Antibody Fv designs against a Chondromyces STAS/SEC14 domain-containing protein

The target is a STAS/SEC14 domain-containing protein from Chondromyces, and the sequence used here may be just one domain of it. The site is a patch of loops and neighboring helix and strand, rich in charged side chains and exposed backbone. All structures and binding outcomes described here are computed, and none comes from an experiment.

Target sequence: MFLIKVDRIRALVLCTLWGRIELDEMRRFDTEFGDALTCLQGRNIRINADFRGLKPVAPQIAEILRRRQEHALDCGATKIAEVADSEVLSLQLTRIARESGADRITRRFPTDLAARVWLLDDQA

Starting antibody Fv: VH: EVQLQQSGAELVRPGALVKLSCKASGFPLTVPAVHWVKQRPEQGLELIGWINPGNGETIYDPKFQDKASITADTSSNTAYLQLSSLTSEDTAVYYCARGKRRRPDYWGQGTTLTVSS VL: DIKMTQSPSSMSASLGESVTITCKASRDVNNNISWYQQKPWKSPKTLIYYATRFQDGVPSRFSGSGSGQDYSLTISSLESDDTATYYCLQSYEELMTFGSGTKLELK

Binder residues carry HC or LC for heavy or light chain, and residues without a prefix belong to the target. Numbering is sequential along each chain. Each design is compared with the template, meaning the best design up to that point.

At the start, the heavy chain rests on Gly42 and on the helix bearing Leu73 and Asp74, where HC Arg101 forms a salt bridge. The light chain spans Arg43 and Asn44, Thr78 and Lys79, the loop from Gly101 to Ile105, and Asp122 near the C-terminus.

The first design makes the replacement LC Arg53Leu in CDR-L2, where the arginine packs against Gly101. Predicted affinity decreases sharply, and the complex cannot be placed reliably. Leucine is shorter and uncharged, and may suit this loop surface poorly, although the arginine's light contact hardly explains so large a loss.

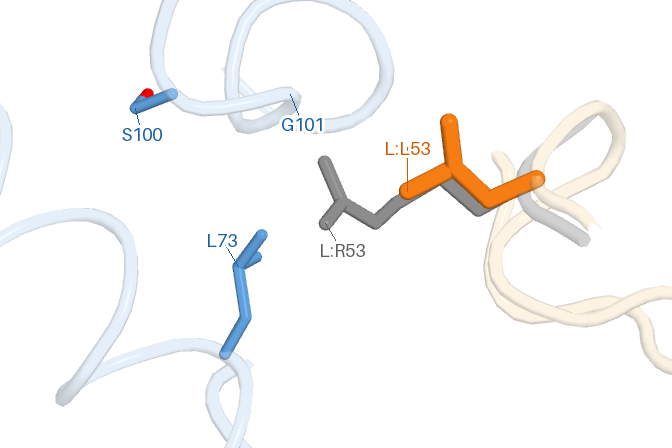
LC Arg53Leu overlaid on the template's pose near Leu73, Ser100 and Gly101, with the old side chain gray, the new one orange and target residues blue. Throughout, dashed lines are the polar contacts of just the one model drawn; only those that persist from model to model count as bonds in the text.

LC Tyr92Phe removes a hydroxyl from CDR-L3. The tyrosine lies against Thr78, Lys79 and Asp122 and hydrogen-bonds to Lys79, while its backbone bonds to Asn44. This is a far poorer predicted binder, with no dependable pose. Since the ring remains, the likely cause is the loss of a polar tip among charged neighbors.

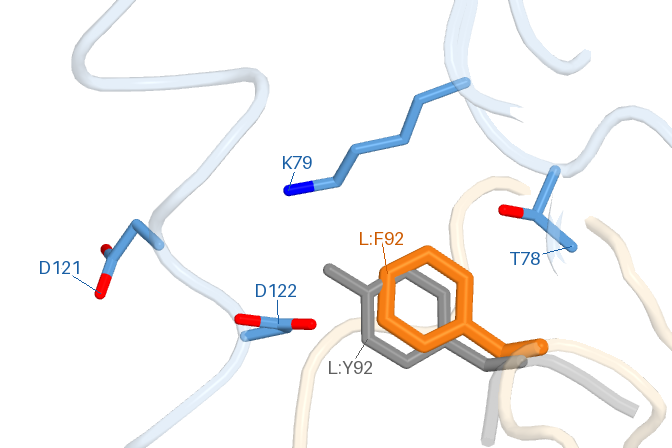
LC Tyr92Phe overlaid on the template's pose, with Thr78, Lys79 and Asp122.

The same tyrosine is changed again in LC Tyr92Leu, together with LC Arg27Lys in CDR-L1, whose arginine hydrogen-bonds to the backbone of Asp122. The pair is predicted to weaken binding greatly, and the binding mode becomes uncertain. Leucine, like phenylalanine, is wholly nonpolar and could account for this, but the lysine's share cannot be separated.

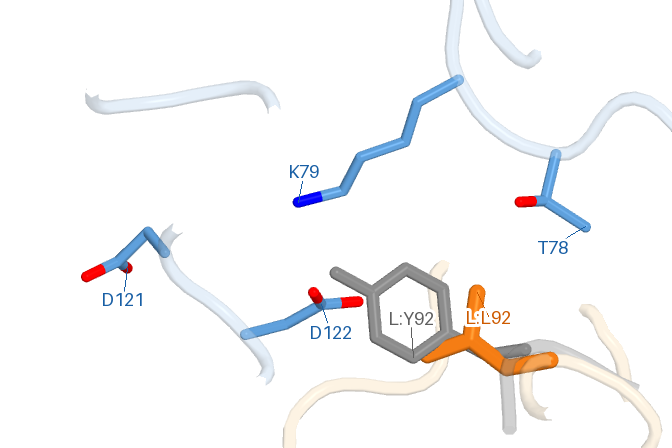
LC Tyr92Leu beside Thr78, Lys79 and Asp122.

HC Gly54Tyr adds a ring in CDR-H2, where the glycine has no regular contact with the target. The replacement is predicted to be beneficial, and this design becomes the template. The tyrosine packs on Thr38 and Cys39, and the pose shifts. HC Asn52 now hydrogen-bonds to the Thr38 backbone, the backbone of HC Thr30 bonds to Gln41, and HC Trp50 reaches Arg43. LC Asn30 gives up its backbone partners at Thr78 and Ile105 and its packing on Trp118. Covering an unused helix face probably outweighs those losses.

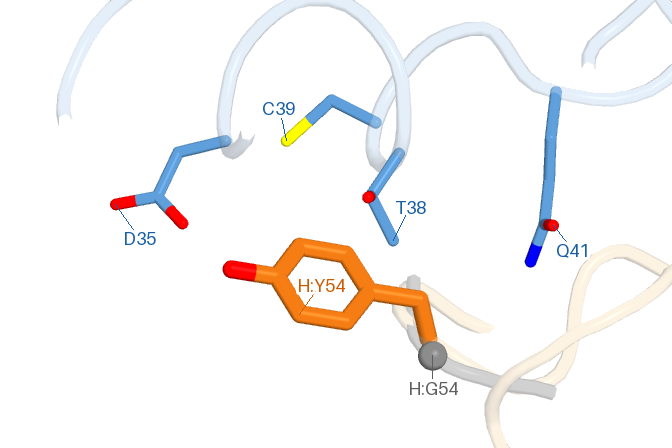
HC Gly54Tyr with Asp35, Thr38, Cys39 and Gln41, the old binder overlaid on the new pose.

Next, LC Arg27Thr is combined with LC Glu94Gln. The arginine now only grazes Asp122, whereas the CDR-L3 glutamate packs on Arg43 and Asn44, forms a salt bridge with the former and bonds to the backbone of the latter. Predicted affinity decreases steeply, and no reliable pose emerges. Losing the charge that pairs with Arg43 is the more plausible cause, though neither replacement is tried alone.

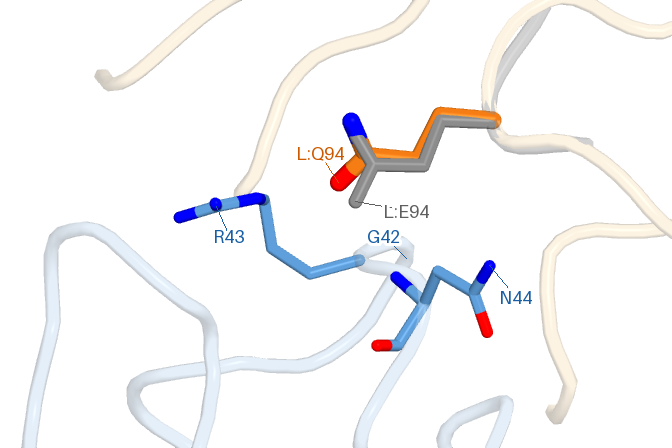
LC Glu94Gln overlaid on the template's pose, with Gly42, Arg43 and Asn44.

LC Asn32Phe changes a CDR-L1 residue that has no persistent contact in the shifted pose. It is predicted to strengthen binding substantially and is carried forward. The phenylalanine packs on Thr78. HC Arg102 also comes to rest on Thr78 while leaving Gly42, and LC Tyr92 gains packing on Asp122. A broad ring probably fills space over the threonine and helps seat the neighboring loops.

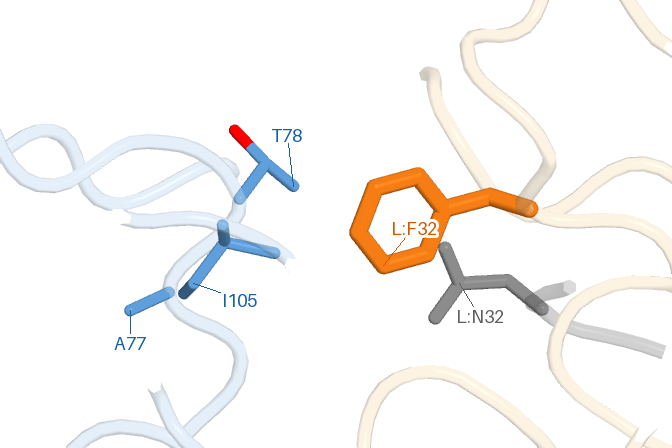
LC Asn32Phe beside Ala77, Thr78 and Ile105.

Nearby, LC Asn30Arg replaces another asparagine that the shift has left without a steady partner. The change is predicted to be neutral, so the template stands. The arginine packs against Lys79 but also brings positive charge close to it, and the two effects may cancel.

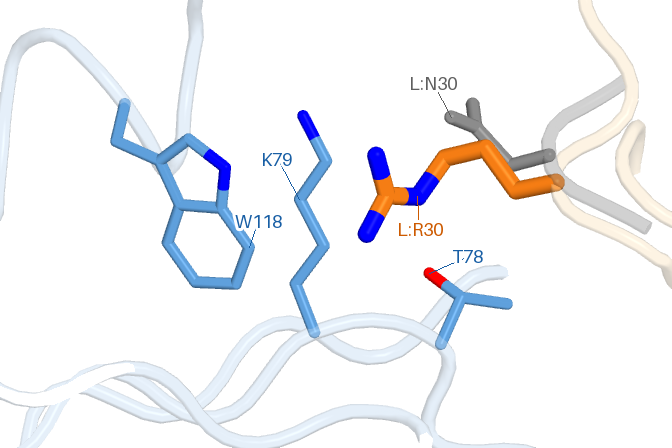
LC Asn30Arg with Thr78, Lys79 and Trp118.

The following design joins HC Arg102Pro with LC Phe32Leu. The CDR-H3 arginine hydrogen-bonds to the backbones of Arg43 and Gly76 and packs on Asn44, Gly76 and Thr78, and the phenylalanine covers Thr78. The combination is predicted to be strongly deleterious. Proline keeps only the packing on Gly76, while leucine touches Thr78 and Ile105. The light chain picks up some contacts, but HC Arg101 loses its backbone bond with Asp74 and HC Asn52 its bond to Thr38. Proline cannot donate hydrogen bonds and may distort CDR-H3, which makes it the likelier cause, although the smaller leucine may contribute.

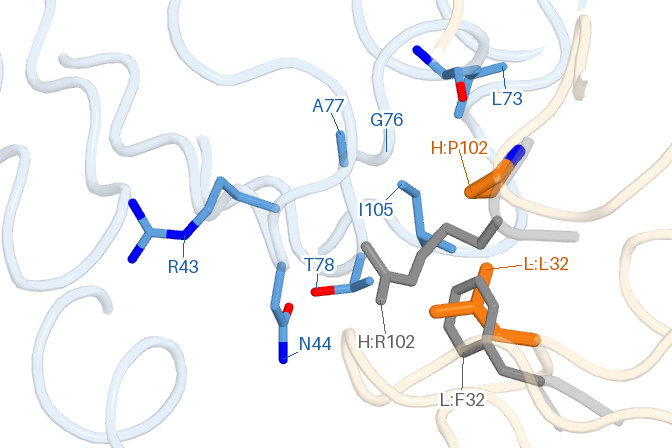
HC Arg102Pro and LC Phe32Leu among Arg43, Asn44, Gly76, Thr78 and Ile105.

LC Tyr50Asp and LC Tyr92Arg then replace tyrosines with charged residues. The first, in CDR-L2, packs on Arg104 and bonds to its backbone. The second packs on Thr78 and Asp122 and hydrogen-bonds to Asp122 and, through its backbone, Asn44. Predicted affinity is essentially unchanged, and neither replacement is kept. The aspartate only brushes Arg104, the arginine sits near the like charge of Lys79, and LC Asn30 and LC Asn31 gain contacts with Arg104. LC position 92 may tolerate a long polar side chain better than a nonpolar one, but the partner replacement and the newer template cloud that comparison.

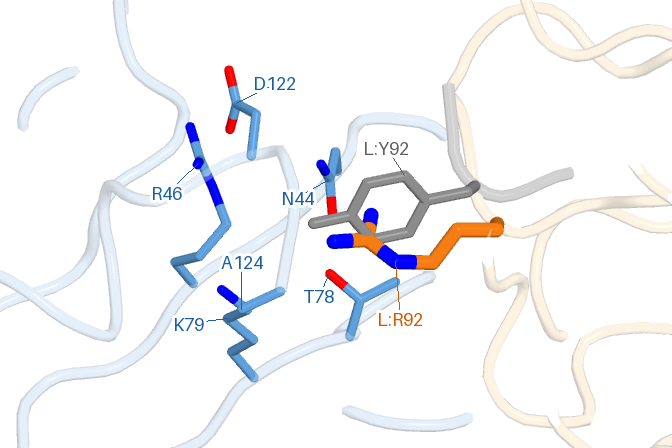
LC Tyr92Arg with Asn44, Arg46, Thr78, Lys79 and Asp122.

HC Pro32Tyr, in CDR-H1, is paired with LC Thr52Asp, in CDR-L2. The proline scarcely reaches Gln41, and the threonine makes no lasting contact. The result is a better predicted binder and becomes the template. Neither new side chain engages the target more than the old one. Elsewhere, HC Tyr54 gains a hydrogen bond to Asp35, and the backbone of HC Val31 loses one to Gln41. These contacts do not clearly explain the gain or assign it to either replacement.

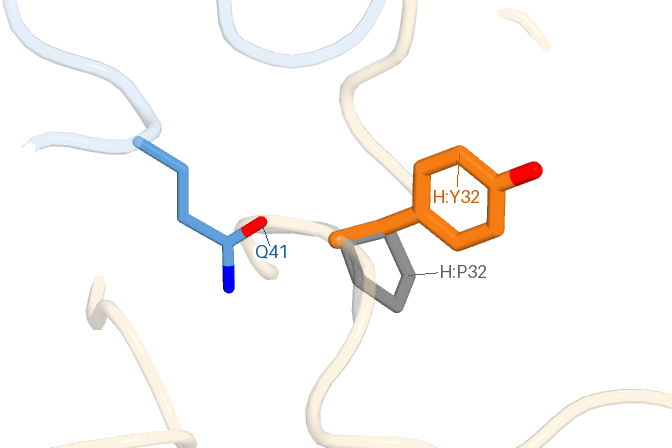
HC Pro32Tyr next to Gln41.

LC Asn30Arg is tried on this template too, where the asparagine still lacks a regular contact. Predicted binding stays about level, and the asparagine is retained. Packing on Lys79 again comes with like-charge proximity, suggesting the same trade-off, and the bond from HC Tyr54 to Asp35 disappears.

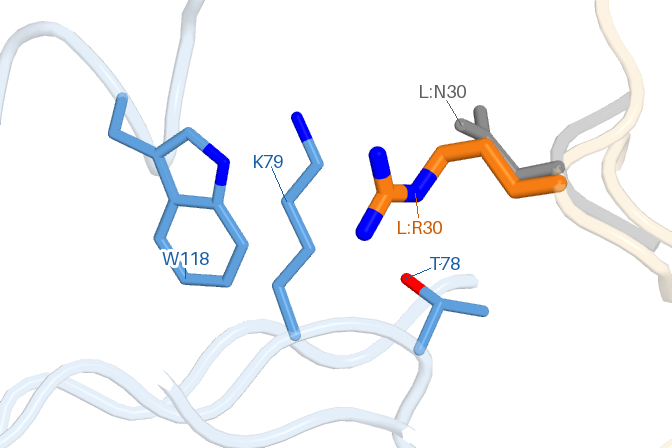
LC Asn30Arg near Thr78, Lys79 and Trp118.

Another design combines HC Val31Lys in CDR-H1 with HC Pro104Leu in CDR-H3. The valine only skims Gln41, and the proline has no steady contact. Predicted affinity increases, and both replacements enter the template. The lysine remains marginal at Gln41, the leucine finds no partner, and HC Tyr54 loses its bond to Asp35. The contacts offer no explanation, though an indirect effect on loop shape is possible.

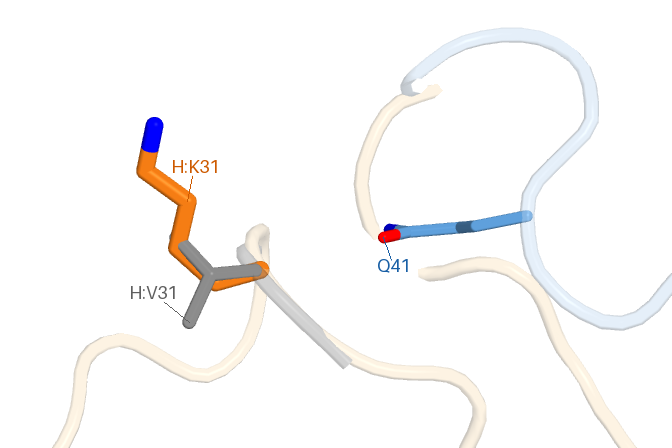
HC Val31Lys next to Gln41.

In this template LC Asp52 forms a salt bridge with Arg104, and LC Asp52Glu lengthens that side chain by a methylene. The replacement is predicted to be neutral and is not adopted. Glutamate keeps the salt bridge, probably because the flexible arginine can meet either length.

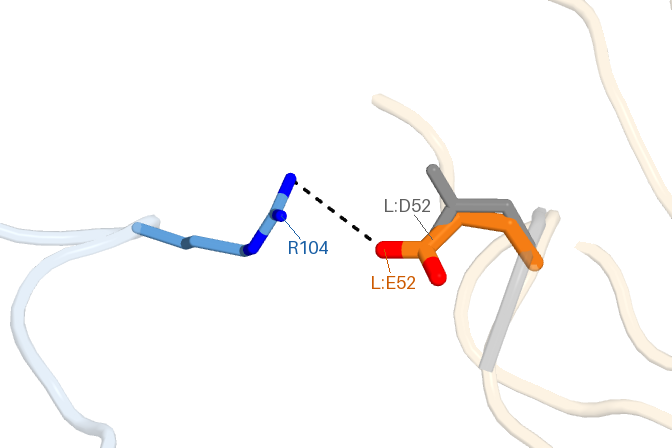
LC Asp52Glu with Arg104.

HC Lys31Glu reverses the charge of the lysine that grazes Gln41. It is predicted neither to strengthen nor to weaken binding appreciably, and the lysine stays. The glutamate is equally peripheral, while HC Tyr54 regains its bond to Asp35. Positive charge at HC position 31 therefore seems unlikely to explain the earlier gain.

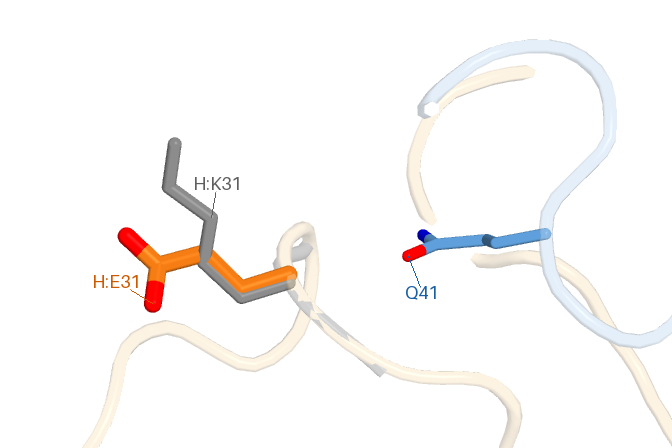
HC Lys31Glu next to Gln41.

The best design overall carries HC Val31Lys, HC Pro32Tyr, HC Gly54Tyr, HC Pro104Leu, LC Asn32Phe and LC Thr52Asp. It is a far better predicted binder than the starting Fv, and its interface is modelled with confidence.

Final sequence: VH: EVQLQQSGAELVRPGALVKLSCKASGFPLTKYAVHWVKQRPEQGLELIGWINPYNGETIYDPKFQDKASITADTSSNTAYLQLSSLTSEDTAVYYCARGKRRRLDYWGQGTTLTVSS VL: DIKMTQSPSSMSASLGESVTITCKASRDVNNFISWYQQKPWKSPKTLIYYADRFQDGVPSRFSGSGSGQDYSLTISSLESDDTATYYCLQSYEELMTFGSGTKLELK

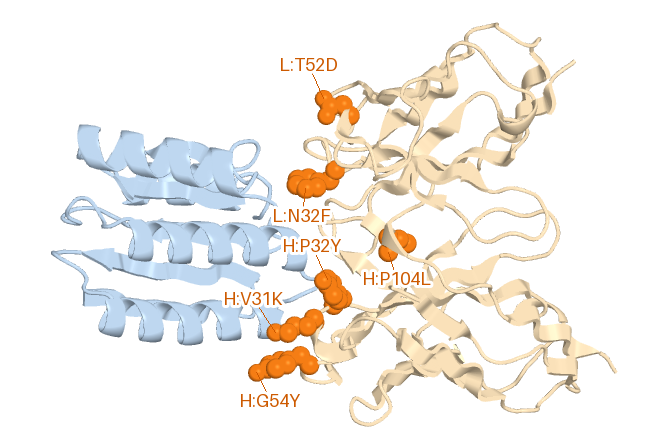
The whole final complex, with the target pale blue, the binder pale orange and side chains that differ from the start as orange spheres.

For this target, the predictions favor aromatic rings at HC position 54, over Thr38 and Cys39, and at LC position 32, over Thr78. Single replacements support both. They also favor keeping LC Arg53 and a polar tip at LC position 92, where tyrosine ends up hydrogen-bonding to Arg46 and Asp122. With less direct evidence, they favor HC Arg102 as a donor to the backbone around Gly42 and Arg43, and LC Glu94 opposite Arg43. Either acid at LC position 52 pairs with Arg104. The final model also has HC Arg101 paired with Asp74, HC Glu57 with Arg8, and HC Trp50 on Gly42 and Arg43, though none of these is varied.

The predictions argue against leucine at LC position 53 and nonpolar side chains at LC position 92. Proline at HC position 102 and loss of charge at LC position 94 are also best avoided, although each is seen only alongside another replacement. Added positive charge beside Lys79 brings no predicted benefit, and the sign of the charge at HC position 31 appears to matter little.